# Editing an antibody against a Streptomyces ANTAR domain-containing protein

The surface this antibody Fv covers is largely helical and lies mostly toward the C-terminal end of its target, an ANTAR domain-containing protein from Streptomyces. Arginines are prominent there, among acidic side chains, histidines and leucines.

Target sequence: MRAGEVAWGDDLLDPAVVELRAEIARLRRGLSDRAVIDQALGMMMALVPCPHEQAGDLLMDVARRCGLSRREVAVALVATSEGSPFPEHLDHALRGALRRLHKAEGKS

Starting antibody: VH: EVKLVESGGGLVQPGGSLTLSCATSGFTFSKYDMYWVRQTPEKRLEWVAYIDDDGDVKYYSDAVKGRFTISRDNAKNTLFLQMSRLKSEDTAVYYCARDQHDRMAYWGQGTSVTVSS VL: DVVMTQTPLSLPVSLGDQASISCRSSQSVEELGGWTMLHWYLQKPGQSPKLLIYKVSNRASGVPDRFSGSGSGTDFTLKISRVEAEDLGVYFCSQNLLYEGVTFGGGTKLEIK

Backbone model:
Amino acid sequence: MRAGEVAWGDDLLDPAVVELRAEIARLRRGLSDRAVIDQALGMMMALVPCPHEQAGDLLMDVARRCGLSRREVAVALVATSEGSPFPEHLDHALRGALRRLHKAEGKS
Amino acid sequence: EVKLVESGGGLVQPGGSLTLSCATSGFTFSKYDMYWVRQTPEKRLEWVAYIDDDGDVKYYSDAVKGRFTISRDNAKNTLFLQMSRLKSEDTAVYYCARDQHDRMAYWGQGTSVTVSS
Amino acid sequence: DVVMTQTPLSLPVSLGDQASISCRSSQSVEELGGWTMLHWYLQKPGQSPKLLIYKVSNRASGVPDRFSGSGSGTDFTLKISRVEAEDLGVYFCSQNLLYEGVTFGGGTKLEIK
Repeated sequence: MRAGEVAWGDDLLDPAVVELRAEIARLRRGLSDRAVIDQALGMMMALVPCPHEQAGDLLMDVARRCGLSRREVAVALVATSEGSPFPEHLDHALRGALRRLHKAEGKS
Repeated sequence: EVKLVESGGGLVQPGGSLTLSCATSGFTFSKYDMYWVRQTPEKRLEWVAYIDDDGDVKYYSDAVKGRFTISRDNAKNTLFLQMSRLKSEDTAVYYCARDQHDRMAYWGQGTSVTVSS
Repeated sequence: DVVMTQTPLSLPVSLGDQASISCRSSQSVEELGGWTMLHWYLQKPGQSPKLLIYKVSNRASGVPDRFSGSGSGTDFTLKISRVEAEDLGVYFCSQNLLYEGVTFGGGTKLEIK
């Protein structure tokens, strides 16, 4: 694969090559962010358990409540599968999100 | 300094109504879930009600469900318990408590409610 | 409804003794891969309850290290390695399962022989 490799010589200075490399970097970051978010969604789908849409709602609720991105919450959640502790403020936020979801399903 | 001060207790007849207040200071009230817990004359602790930080989610013990209403005024840093159709079994010292990550880390001094003919 | 059973109801001790208090729940208080919201409170004479131990084994701020908590599933224990006069009072365990509200144990009075 030559995409993402350092270009030789004059290609590094070409404005069109610089723009393409920037776009590749943006796309790679987007794929990486999606991957960890999908892993976190899969974990919530299995552990709660819940459907995919509800896992997304939980992740967004926690992120909004904590002032974090969905990616930041997802990284913390996925890290627990490798033995890292889940930060206590995220634990509390997730318990709150589950209670709000439970109320929405069972009360109206 | 976290401070919780309950008020509004007193003597009331069975079937009566009473509203308890909990004035709070020393913390950002709107960030914390809150509880009411009562202590019976036999010294047993009984959880009464829970309310989340924005008042969206409320839970009640079975003993008070349908008769008591927990509420909060975040602008006035005050928690409330509206009690109706009071029974002798509701006689207790009522505490408000502030949540800290699903545990009751701070308690008030309590207010006494006596339901008697 | 979750029932929390404490034993003993009364625990007479001499100062300096080790004390042990048991709390048993009617169902597991472990949730969702590691949530164990099992807490201990101490109510000293004439005072409101105070948080002592949270999430089984974590000491609240200012609680001396002679207090320790342990257990899992349905069976939990609070130990005091050497009882001091300031430890006297009533100890309550509690649970906070996600959707069940809160339940307290019946209390254990720690008192001088």

H: and L: mark heavy- and light-chain residues, and those without a prefix belong to the target. Numbering runs sequentially along each chain and follows no antibody scheme. All structures and outcomes here are computed, and none has been measured.

At the start, H:D53, H:D54 and H:D56 in CDR-H2 form salt bridges with R65 or K103. In CDR-H3, H:D102 pairs with R95 and R99, and H:R103 with E88. L:W35, L:L98 and L:Y99 lie along the helix from D91 to H102. Each design is built on, and compared with, the best so far, called the parent sequence.

## H:D53Y and L:L98Q

What do H:D53Y and L:L98Q do to the starting antibody?

Prediction: They are predicted to be highly damaging and are dropped. In the parent sequence, H:D53 pairs with R65, while L:L98 rests against R95, target L98 and R99. The edits remove a charge and a hydrophobic side chain, but the new complex cannot be modelled reliably, so the cause is uncertain.

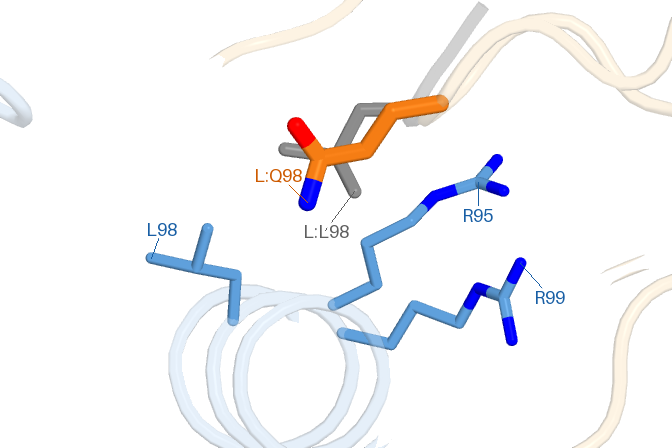
L:L98Q beside target R95, L98 and R99, with the old side chain gray, the new one orange and target residues blue. The close-ups each come from a single predicted structure, whose polar contacts are dashed; the text goes by what most predictions agree on, which may be fewer bonds.

## H:Y50W and L:G33L

How does the design with H:Y50W and L:G33L fare?

Prediction: The modelled interface improves, and this becomes the parent sequence. H:Y50 only grazes R99, whereas the broader tryptophan ring lies against it. L:G33 has no lasting contact, but leucine reaches L77 and F86. Either gain in buried surface could account for the result.

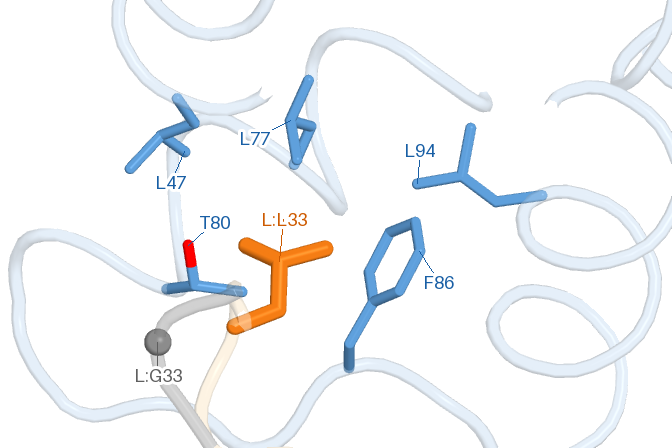
L:G33L with target L47, L77, T80, F86 and L94.

## L:N96E and L:L97R

What follows from placing L:N96E and L:L97R in CDR-L3?

Prediction: The design is superior by the score, and both edits are kept. L:N96 has a backbone hydrogen bond with R95; glutamate instead forms a salt bridge with R99. L:R97, like the leucine it replaces, hardly meets the target. The new charge pair plausibly outweighs the loss of the hydrogen bond from L:Y99 to the backbone of target L98, though neither edit is tested alone.

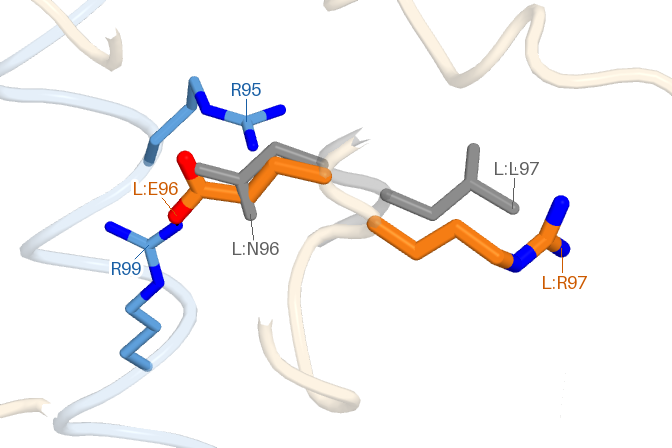
L:N96E and L:L97R near target R95 and R99.

## H:D33T and H:R103Y

What happens when H:D33T and H:R103Y each remove a charge?

Prediction: Predicted binding is sharply reduced, so the parent sequence stays. The salt bridge from H:R103 to E88 gives way to a glancing tyrosine contact. H:T33 loses the aspartate's faint contact with H92 and R99, and H:Y59 comes away from R99. The missing charge opposite E88 is a likely contributor.

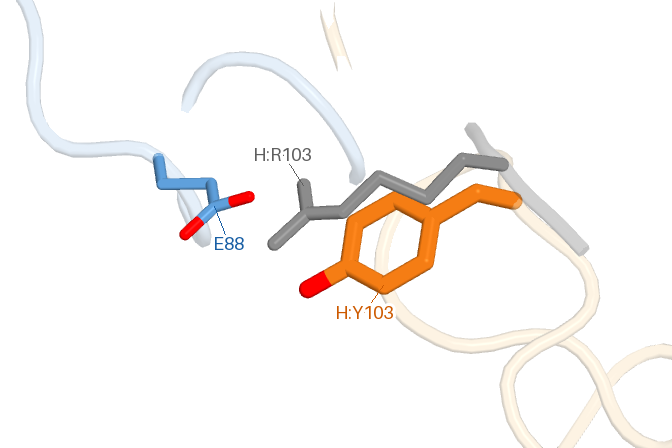
H:R103Y beside target E88.

## H:R103N and L:L98S

How does the interface respond to H:R103N with L:L98S?

Prediction: The modelled interface deteriorates severely, and the pair is discarded. No trustworthy placement of the antibody emerges. By inference, asparagine lacks the charge and reach that H:R103 offers E88, and serine cannot cover the helix as L:L98 does.

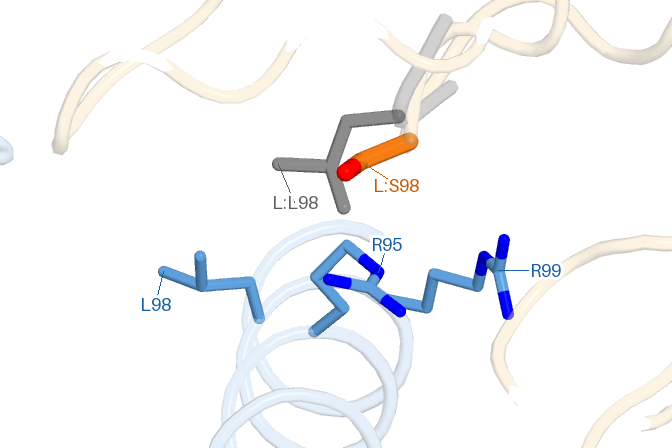
L:L98S with target R95, L98 and R99.

## H:D102T and L:L98Y

What is the effect of H:D102T together with L:L98Y?

Prediction: The predicted effect is strongly negative, and neither edit is kept. H:D102 normally hydrogen-bonds to H92 and pairs with R95 and R99, the same arginines that L:L98 leans on. Threonine removes that charge and tyrosine may crowd the leucine's site, but the structure is too uncertain to confirm either explanation.

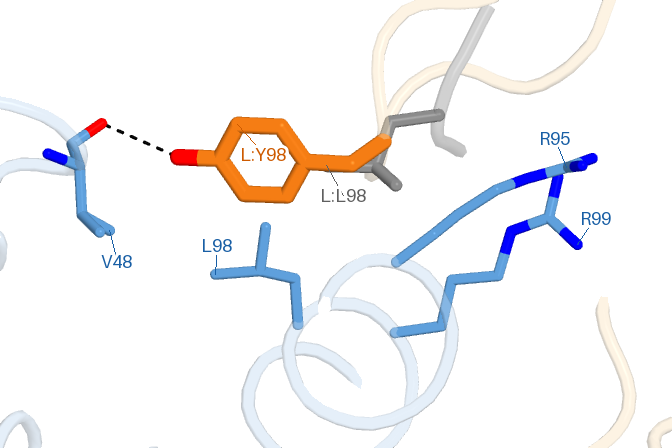
L:L98Y among target V48, R95, L98 and R99.

## H:K58I and L:M37I

Where do H:K58I and L:M37I leave the design?

Prediction: They are predicted to be advantageous and join the parent sequence. Neither H:K58 nor its replacement holds a target contact, and L:I37 sits against R95 as methionine does. Nearby, L:E30 takes over from L:E31 in pairing with R95, and H:H101 loses its hydrogen bond to E88. H:D102 shifts its packing from R95 to H92 and approaches the like-charged D91. These mixed changes do not clearly explain the gain.

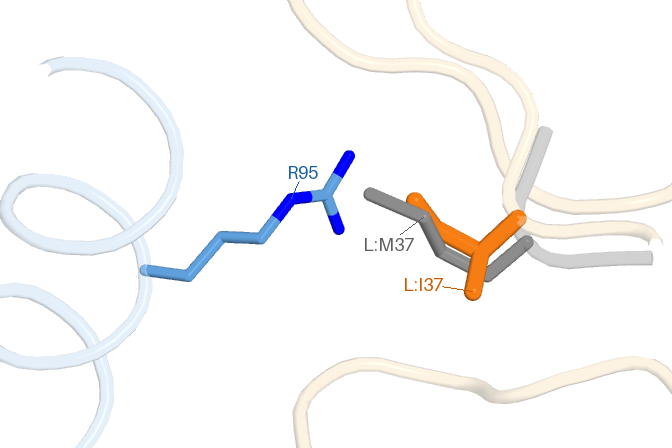
L:M37I next to target R95.

## H:D56A and H:D99Y

What comes of replacing aspartates through H:D56A and H:D99Y?

Prediction: The design is far inferior by the score and is set aside. Alanine gives up the salt bridge and backbone hydrogen bond between H:D56 and K103. H:Y99 presses against H92, which the aspartate only brushes, while H:D102 loses its hold on that histidine. The new ring may therefore displace a useful contact.

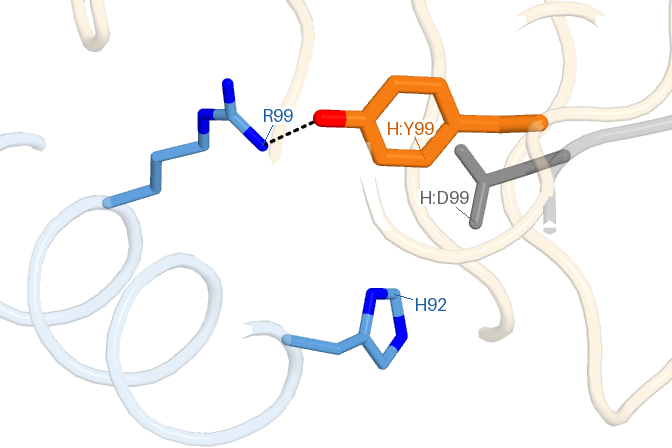
H:D99Y with target H92 and R99.

## H:R103P and L:Y99Q

How do H:R103P and L:Y99Q compare with the parent sequence?

Prediction: Predicted binding is greatly reduced, and the edits go no further. Proline cannot reproduce the salt bridge from H:R103 to E88 and may distort CDR-H3. Glutamine lacks the ring that L:Y99 lays against target L98, R99 and H102. With no dependable model of the complex, these reasons remain inferences.

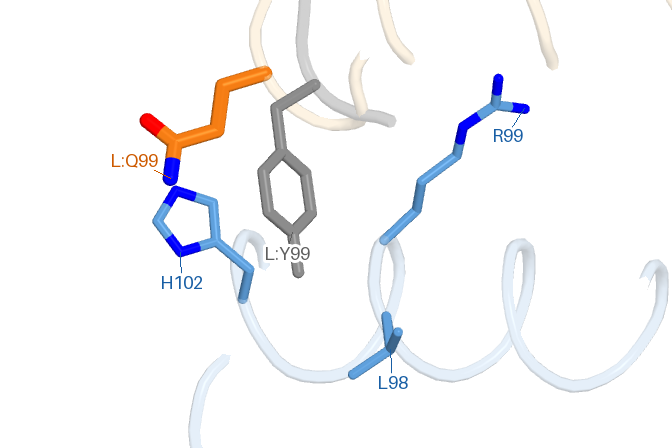
L:Y99Q near target L98, R99 and H102.

## H:H101Q and H:D102Y

What if CDR-H3 takes the adjacent edits H:H101Q and H:D102Y?

Prediction: The pair is predicted to be very damaging and is not retained. In the parent sequence, H:H101 nestles against E88, H89 and H92, while H:D102 offsets the charge of R95 and R99. Losing the histidine ring and the acid may undermine the loop's fit, although the new contacts cannot be assigned with confidence.

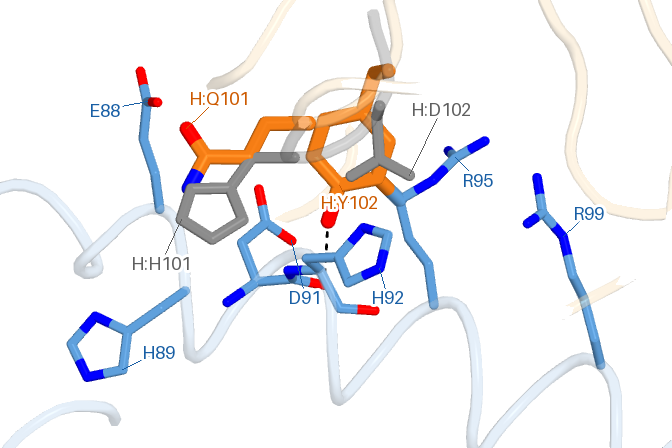
H:H101Q and H:D102Y with target E88, H89, D91, H92, R95 and R99.

## H:Y59F and L:E96P

What results from combining H:Y59F and L:E96P?

Prediction: The modelled interface deteriorates greatly, so the parent sequence stands. Both original residues engage R99, H:Y59 by packing and L:E96 through a salt bridge. Phenylalanine removes only a hydroxyl, whereas proline removes a charge and constrains the backbone. Proline seems the larger disturbance, but the antibody's position is unresolved and the edits cannot be separated.

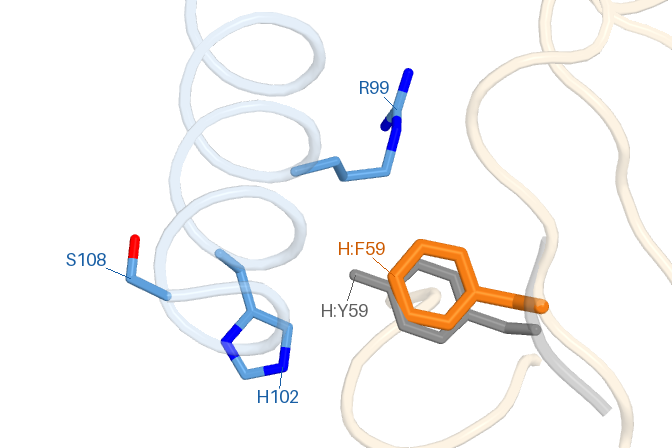
H:Y59F beside target R99, H102 and S108.

## H:K31S and H:H101F

How does the antibody respond to H:K31S and H:H101F?

Prediction: Predicted binding is essentially unchanged, and the parent sequence is retained. Neither H:K31 nor serine settles against the target. H:F101 covers E88, H89 and H92 just as histidine does, suggesting that a flat ring serves here even without polar atoms.

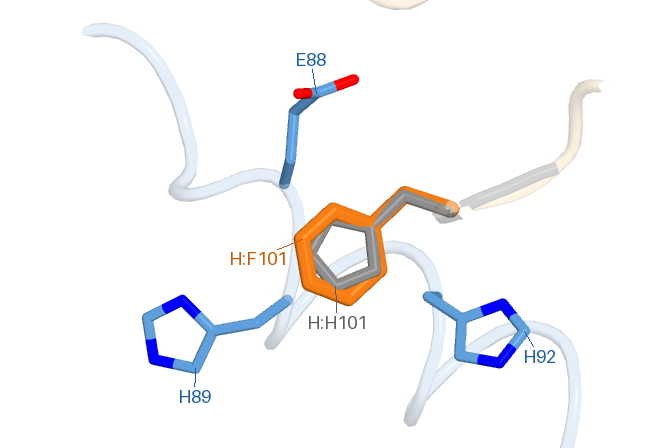
H:H101F with target E88, H89 and H92.

## H:D56E and L:L33K

What do H:D56E and L:L33K bring?

Prediction: Their predicted effect is markedly negative, and both are dropped. The longer H:E56 keeps the backbone hydrogen bond with K103 but moves its salt bridge from K103 to R65. L:K33 loses the leucine's contacts with L47, L77 and F86, and neighbouring L:L32 parts from L47 and L94. A charged side chain probably suits this nonpolar patch poorly, though the altered heavy-chain pairing may also matter.

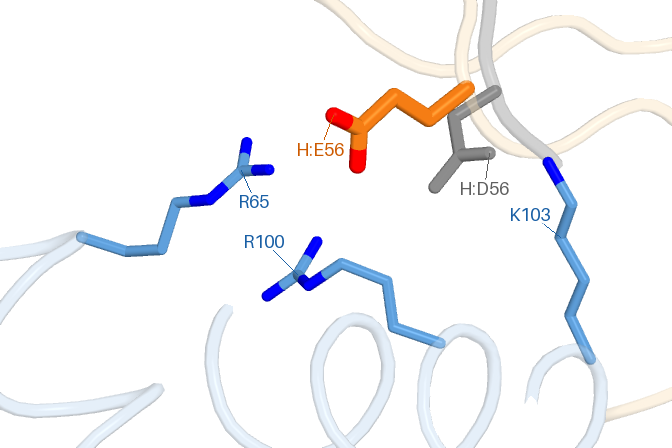
H:D56E near target R65, R100 and K103.

## L:L32I and L:Y99F

What difference do L:L32I and L:Y99F make?

Prediction: They are predicted to be tolerated, with no clear gain, and are not carried forward. L:I32 still meets R95 but lacks the leucine's contacts with L47 and L94. L:F99 preserves the packing against target L98, R99 and H102, so the tyrosine hydroxyl appears dispensable.

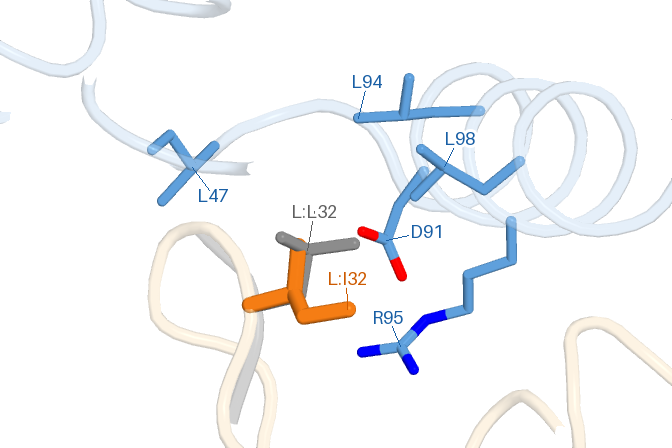
L:L32I among target L47, D91, L94, R95 and L98.

## H:D33S and L:L33Y

How does H:D33S fare alongside L:L33Y?

Prediction: This design is inferior by the score and is left behind. L:Y33 keeps the leucine's contacts with L47, L77 and F86 and adds L94, while H:S33 loses a marginal contact with H92. Elsewhere, the salt bridges from H:D54 to R65 and from H:D102 to R95 disappear. Those losses may outweigh the extra packing.

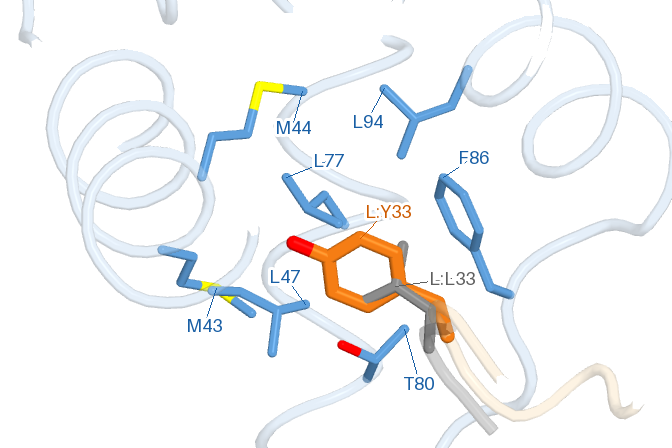
L:L33Y with target M43, M44, L47, L77, T80, F86 and L94.

## H:D102F and L:I37Y

What happens when H:D102F and L:I37Y introduce aromatic rings?

Prediction: Predicted binding is reduced, and the parent sequence remains. H:F102 lies against H92, R95 and R99 without the aspartate's hydrogen bond or salt bridges. L:Y37 contacts R95 as isoleucine does, but L:E30 and L:L32 lose their hold on that arginine. Packing and new hydrogen bonds elsewhere apparently fail to make up for the lost charge pairing.

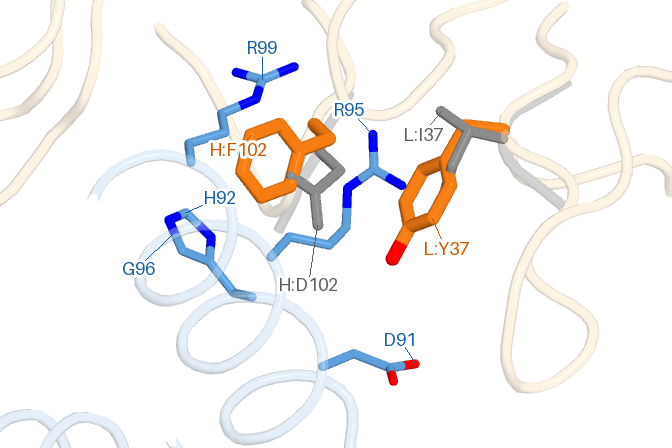
H:D102F and L:I37Y beside target D91, H92, R95, G96 and R99.

## The resulting antibody

The best design overall carries H:Y50W, H:K58I, L:G33L, L:M37I, L:N96E and L:L97R. It is far superior to the start by the score, and its interface is predicted with confidence.

Final sequence: VH: EVKLVESGGGLVQPGGSLTLSCATSGFTFSKYDMYWVRQTPEKRLEWVAWIDDDGDVIYYSDAVKGRFTISRDNAKNTLFLQMSRLKSEDTAVYYCARDQHDRMAYWGQGTSVTVSS VL: DVVMTQTPLSLPVSLGDQASISCRSSQSVEELLGWTILHWYLQKPGQSPKLLIYKVSNRASGVPDRFSGSGSGTDFTLKISRVEAEDLGVYFCSQERLYEGVTFGGGTKLEIK

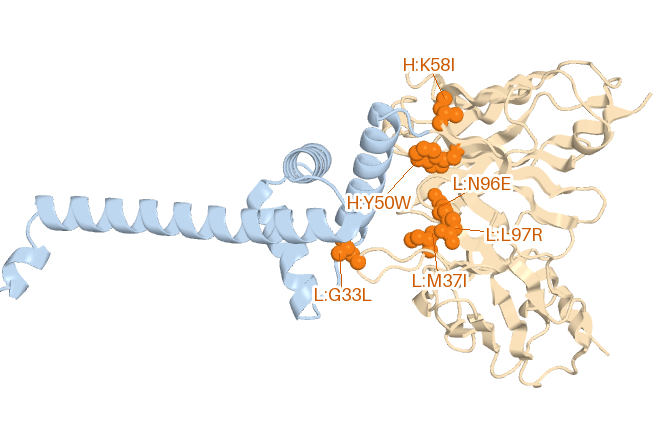
The whole final complex, with the target pale blue, the antibody pale orange and side chains that differ from the start as orange spheres.

## What does this target want from a binder?

The predictions favor surrounding R95 and R99 with both acids and nonpolar groups, matching arginine's charged tip and hydrocarbon stem. H:D102, L:E30 and L:E96 supply the charge, while H:W50, H:Y59, L:I37 and L:L98 supply the packing. Complementary charges flank this centre: H:D53 and H:D54 face R65, H:D56 faces K103, and H:R103 and L:K55 face E88.

They also favor a leucine, L:L33, on the hydrophobic patch of L47, L77 and F86, and aromatic rings at H:H101 and L:Y99, where phenylalanine is tolerated.

The predictions argue against removing the paired charges, making L:L98 polar or aromatic, putting lysine on the hydrophobic patch, or introducing proline at H:R103 or L:E96. Because every design changes two residues, these preferences are best supported where different substitutions agree, as at H:D102, H:R103 and L:L98.